# Designing a minibinder against ribosome-binding factor A

The target is ribosome-binding factor A from Candidatus Atelocyanobacterium thalassa: MANSRRVSRISSLIKREISNMLLFDIKDDRVGAGMISITNVYLSGDLQHVKIFVSIYGTEELQLETMQGLRSSEGYVRKELAQRIRLRRAPDVQFFQDHSIEKGNEMLHLLNELRDTDTTEQDASSLI

The starting binder has 69 residues: HEDEEEIRAMLGEAVGLARELGEKMPGVTKEQALNIMNEALEVAKTPEQKKQVLDKYARIFKRIIKSLQ

Predicted structure:
């Protein structure tokens, strides 16, 4: 197994390469349905499993369409990633939707409401 | 490279669409949309890639806005 520094460095490279692929290489129109932000990339210690977490902004229908396109692209991403990172074996690649930003924004909004005593106007749209 | 005038025009269109998106879509601000697009622009290394990113985000913003109507 690779040490934690190597895994962290490769995970950062993977995030950069996935971003490039989503912008320039993946041609599935569904991937352009919603607005994608890569929130986390996890690489297993044996370098054989990559989990890519994304936040998707858009209506629920656009979010579902985007996830369908991403999942359909997993095979392409697996192959390209192995080539770009120069891994001996292509790792398994999975896309997951990350809802933690939405949960965090809900909690901050609730906390601001509880703290608001009249004169505080949260710029919640700027924070969310 | 010297595609600056075209890129500036495309950026202006995308910024306008991000503003409209922030006004119309709950849970997204103009600043969030612009931040995501700016991160994507940092991935682009050539003027051609920058144009591709700006075009892509303009299309994404338009599609989301249309879906809310």
């Amino acid at each position: 197994m690779a040490n934690s520094r190597r895994v962290s460095r490769i995970s950062s490279l993977i995030k950069r390469e996935i971003s490039n692929m989503l912008l320039f290489d993946i041609k599935d129109d569904r991937v352009g349905a919603g607005m994608i932000s890569i929130t986390n990339v996890y690489l297993s210690g044996d370098l054989q499993h990559v989990k890519i977490f994304v936040s998707i902004y858009g209506t629920e229908e656009l979010q579902l369409e985007t996830m369908q396109g991403l999942r359909s692209s997993e095979g392409y991403v697996r192959k390209e990633l192995a080539q770009r990172i120069r891994l001996r074996r292509a790792p398994d690649v999975q896309f997951f939707q990350d809802h933690s930003i939405e949960k965090g924004n809900e909690m901050l909004h609730l906390l601001n409401e509880l703290r608001d005593t009249d004169t505080t106007e949260q710029d919640a749209s700027s924070l969310i | 490279h010297e595609d600056e005038e075209e890129i500036r025009a495309m950026l202006g269109e995308a910024v306008g669409l991000a503003r409209e998106l922030g006004e119309k879509m709950p849970g997204v601000t103009k600043e969030q949309a612009l931040n995501i697009m700016n991160e994507a622009l940092e991935v682009a290394k050539t003027p051609e890639q920058k144009k591709q990113v700006l075009d892509k985000y303009a299309r994404i913003f338009k599609r989301i806005i249309k879906s809310l109507q």

The site takes in the target's helical L23 and F24, strand residues M35, S37 and Y57, loop residues A33 and G58, and helical L62 and E65. The binder faces it with a loop and its second and third helices. All structures and binding effects here are computed predictions, not laboratory measurements. Each round changes the parent, the best design up to that point.

## Round 1: E48→K

E48→K leaves computed binding about level, and the parent stays. Neither side chain at this third-helix position holds a steady contact with the target, which may be why reversing the charge matters little. Binder K56 gains a hydrogen bond to the backbone of target L22, without evident benefit.

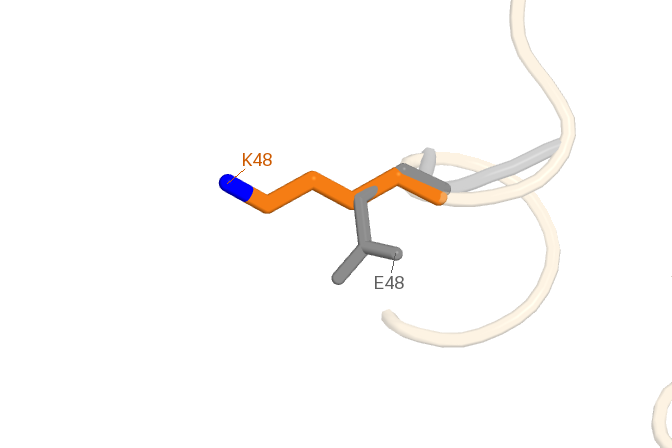
E48→K, with the old side chain gray and the new one orange; target residues, blue in these close-ups, are too distant to appear. Each close-up shows one of several predicted models, with close polar atoms joined by dashes; the text follows the consensus of the predictions, so the two can differ.

## Round 2: F61→Q

F61→Q gives a poorer predicted binder and is dropped. Glutamine still lies against target M35 from the third helix, but the pose shifts: binder K56 leaves target L23, while binder I60 reaches target G34. A polar amide is probably a weaker partner for methionine than an aromatic ring.

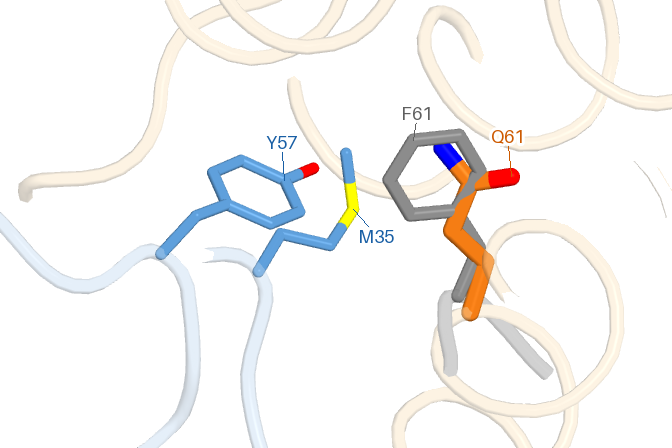
F61→Q near target M35 and Y57, with the old binder laid onto the new pose.

## Round 3: V43→A + Y57→K + I60→H

With V43→A + Y57→K + I60→H, the design is far inferior by the score and is discarded. The model cannot place it reliably. In the parent, second-helix V43 meets target N20 and L23, while the binder's Y57 and I60 cover target M35. Thinning one patch while adding polarity to the other could explain the loss, but the changes cannot be separated.

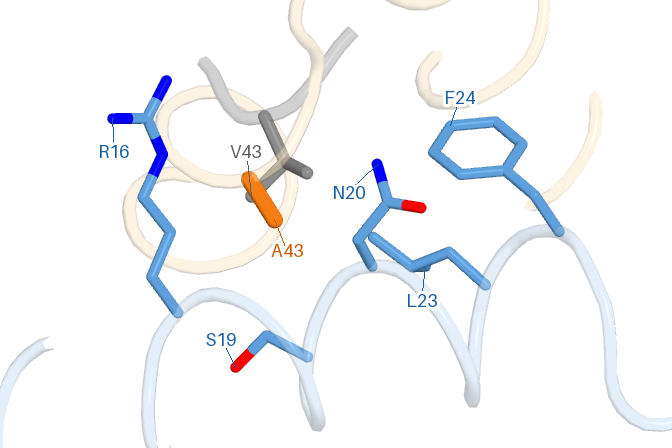
V43→A with target R16, S19, N20, L23 and F24.

## Round 4: A40→I + Q49→N + R63→K

A40→I + Q49→N + R63→K sends computed binding sharply down, so the parent stands. The binding position again becomes uncertain. In the parent, A40 sits against target L23, Q49 against target F24, and R63 against target A33 and L62, with a salt bridge to E65. Isoleucine might crowd the first contact and the shorter side chains might miss the others.

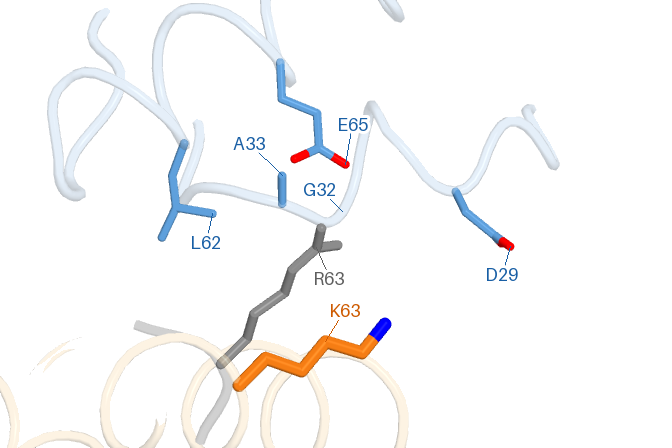
R63→K with target D29, G32, A33, L62 and E65, the variant laid onto the parent's pose.

## Round 5: L21→A + I36→A + F61→W

L21→A + I36→A + F61→W makes a much poorer predicted binder and is not kept. Binder position 21, in the first helix, only grazes the target either way. In the second helix, alanine at 36 keeps target M35 but loses S37 and Y57, while tryptophan at 61 reaches both M35 and Y57.

The pose shifts and binder K56 slips off target L23. New hydrogen bonds to target N105, S37 and L22 do not compensate, which suggests that fit matters more here than added polar contacts.

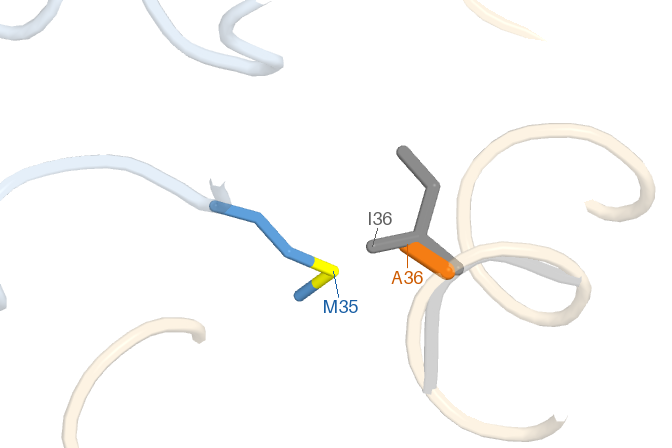
I36→A beside target M35, with the old binder laid onto the new pose.

## Round 6: R63→G

R63→G is about equal to the parent by the score and is not adopted. Glycine gives up target A33 and the salt bridge to E65, and only brushes L62. That third-helix salt bridge therefore seems dispensable, perhaps because exposed charges are already well satisfied by water.

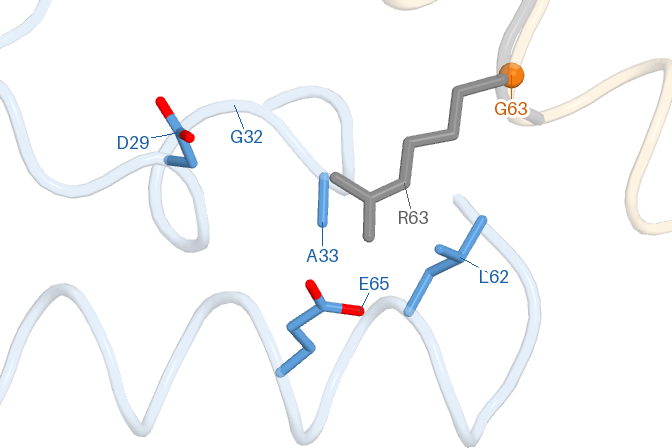
R63→G with target D29, G32, A33, L62 and E65.

## Round 7: Q32→E

Computed binding is essentially unchanged by Q32→E, and the parent remains. Neither residue at this second-helix position engages the target steadily, so the new charge appears to have little to act on.

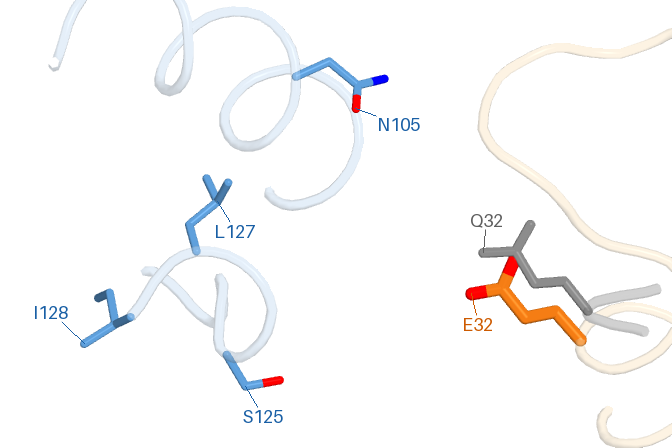
Q32→E with target N105, S125, L127 and I128.

## Round 8: Q32→K + I36→F + I64→S

Q32→K + I36→F + I64→S proves far inferior by the score and is set aside. The lysine reaches target Y57, and the phenylalanine adds target I36, S55 and I101 to the old contacts. Serine, in the third helix, loses target G58 and scarcely meets L62.

As the pose shifts, binder V53 and K56 both leave target L23, and binder R63 leaves target A33. The gains, including hydrogen bonds to target S37 and L22, may come at the expense of the original seating, though no single change can be blamed.

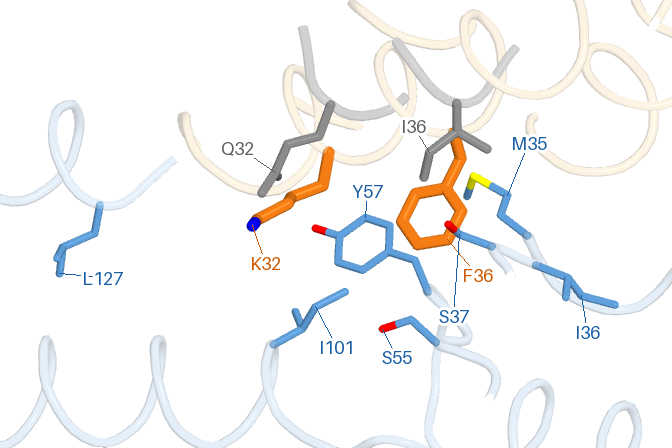
I36→F + Q32→K with target M35, I36, S37, S55, Y57, I101 and L127.

## Round 9: R63→M

Under R63→M, computed binding falls steeply, and the change is rejected. Methionine makes none of arginine's contacts, and binder V53 loses target L23. Since glycine also lacks the salt bridge and is tolerated, the missing charge is not a sufficient explanation. The contacts leave the size of this drop unclear.

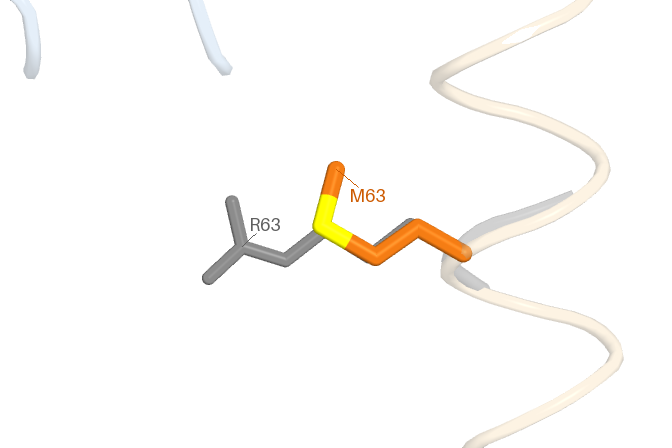
R63→M with the old binder laid onto the new pose and no target residue close enough to draw.

## Round 10: I60→V + R63→F + L68→P

I60→V + R63→F + L68→P yields a far poorer predicted binder, leaving the parent in place. Valine retains target M35, but phenylalanine finds no steady partner and proline loses a faint touch on target T59. In the shifted pose, binder M25, V28 and V53 come away from target G58, Y57 and L23, respectively. Proline may disturb the end of the third helix, although its effect is not isolated.

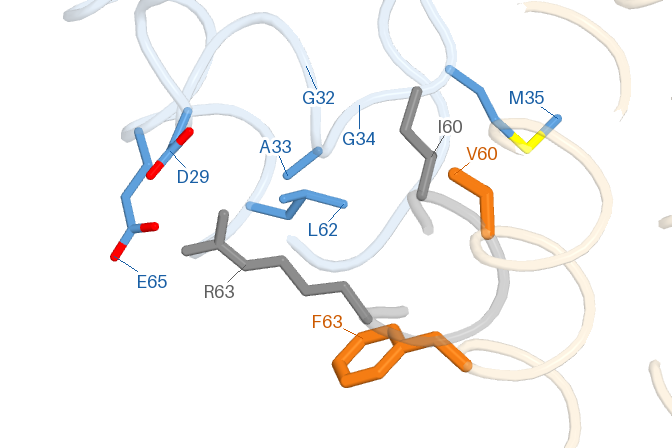
I60→V + R63→F with target D29, G32, A33, G34, M35, L62 and E65.

## Round 11: M25→K

M25→K lowers computed binding greatly and is not carried forward. Methionine in the binder's loop rests on target G58, whereas lysine has no lasting contact. Glycine leaves backbone exposed, a surface that plausibly suits a nonpolar side chain better than a charged one. The hydrogen bond from binder K56 to target L22 reappears without rescuing the design.

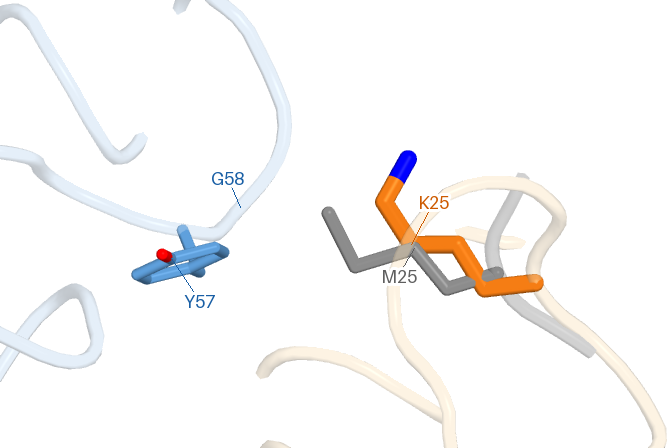
M25→K beside target Y57 and G58.

## Round 12: V43→Y

V43→Y is superior by the score and becomes the parent. Valine meets target N20 and L23, while tyrosine keeps L23 and trades N20 for R16 and S19. Its large ring, with a polar tip, likely suits this partly polar stretch of target helix.

Binder I36 loses target S37, and binder V53 loses target L23. Binder K56 gains the hydrogen bond to target L22, but that bond also occurs in level and poorer variants, so the tyrosine's packing is the likelier cause.

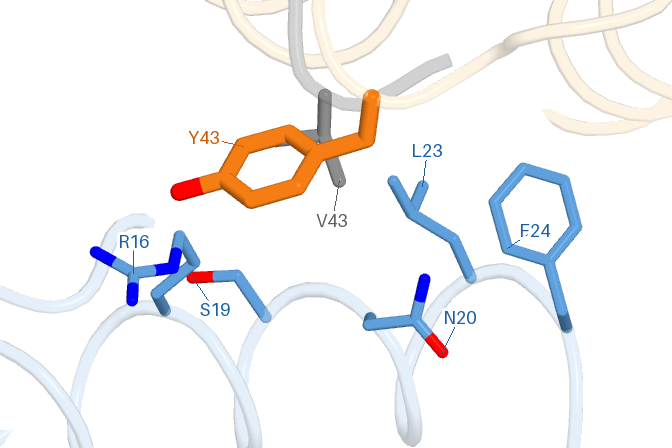
V43→Y with target R16, S19, N20, L23 and F24.

## Round 13: V53→T

Computed binding goes down with V53→T, so the Y43 parent is retained. Third-helix valine presses against target F24, while threonine only skims L23 and F24. The two are similar in shape, which points to the hydroxyl as a poor match for this nonpolar patch.

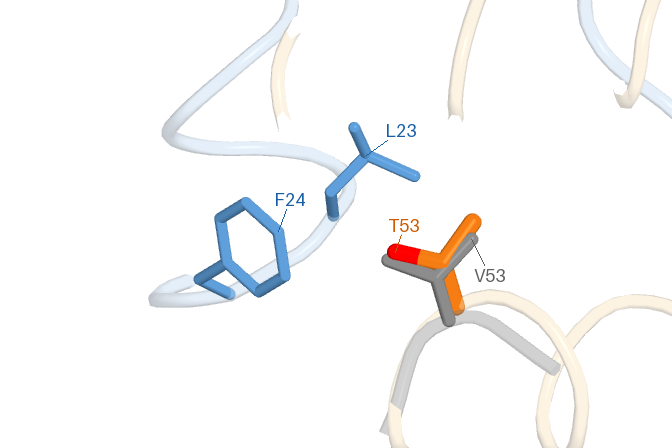
V53→T beside target L23 and F24.

## Round 14: N35→R + K56→V + I64→L

N35→R + K56→V + I64→L is a much poorer predicted binder and is abandoned. Binder position 35, in the second helix, has no steady contact before or after. Valine at 56 loses the hydrogen bond to target L22 and hardly reaches L23. Leucine at 64 replaces firm contact with target G58 and L62 by glancing touches over a wider area, and binder R63 loses its salt bridge. Looser packing along the third helix is a plausible shared cause.

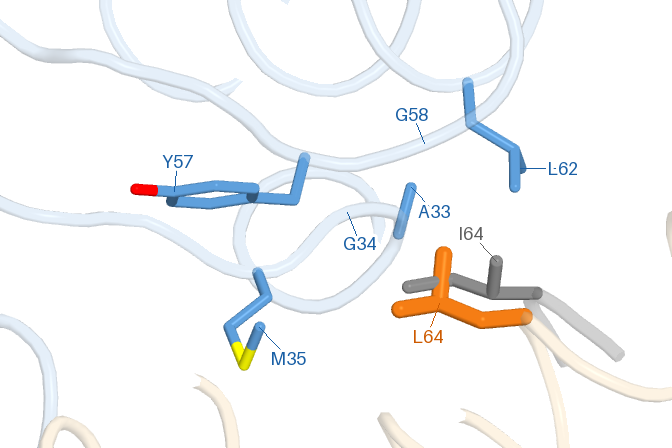
I64→L with target A33, G34, M35, Y57, G58 and L62.

## Round 15: I60→D

I60→D is markedly inferior by the score and is turned down. The parent's isoleucine covers target G32 and M35, and with aspartate no dependable binding position emerges. Burying a carboxylate against methionine and glycine would strip it of water without offering a countercharge.

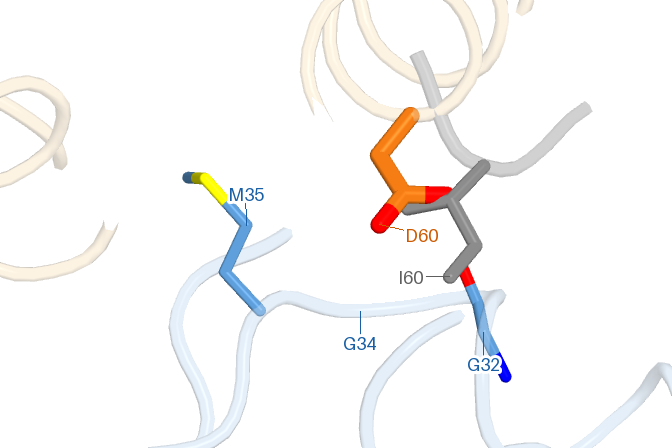
I60→D with target G32, G34 and M35.

## Round 16: M25→L + V28→L + Q32→T

M25→L + V28→L + Q32→T raises computed binding, and all three changes are kept. In the binder's loop, L25 holds target G58 and adds Y57, while L28 holds target Y57 and adds M35. Binder T32 lightly touches target Y57, and binder L68 now settles against target T59. Fuller nonpolar cover around the target's M35 and Y57 probably helps, though the credit belongs to the set.

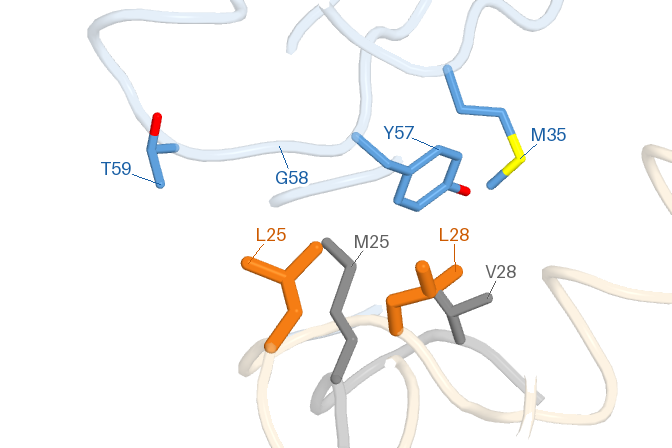
M25→L + V28→L with target M35, Y57, G58 and T59.

## The resulting design

The best design carries M25→L + V28→L + Q32→T + V43→Y. It is a better predicted binder than the start, with a confidently modelled interface.

Its sequence is: HEDEEEIRAMLGEAVGLARELGEKLPGLTKETALNIMNEALEYAKTPEQKKQVLDKYARIFKRIIKSLQ

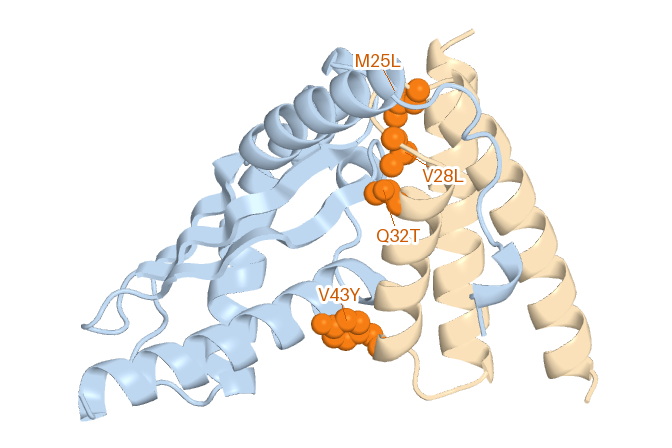
The final complex, with the target pale blue, the binder pale orange and side chains that differ from the start as orange spheres.

## What the target wants

The predictions favor nonpolar cover over two patches. Around target M35, Y57 and G58, the binder uses leucines at 25 and 28, isoleucines at 36, 60 and 64, and aromatics at 57 and 61. Single changes argue most directly against charge at 25 or 60 and a polar amide at 61.

Along the target helix from R16 to F24, the predictions prefer tyrosine to valine at binder position 43, and valine to threonine at 53. Binder A40, Q49, Q52 and K56 complete this patch, but none is tested alone.

Binder positions 32 and 48 tolerate the charge changes tried singly. Position 63 calls for caution, since glycine is tolerated and methionine is not. Extra hydrogen bonds or wider contact are not enough in these models, and changes that shift the pose or loosen the nonpolar packing are best avoided.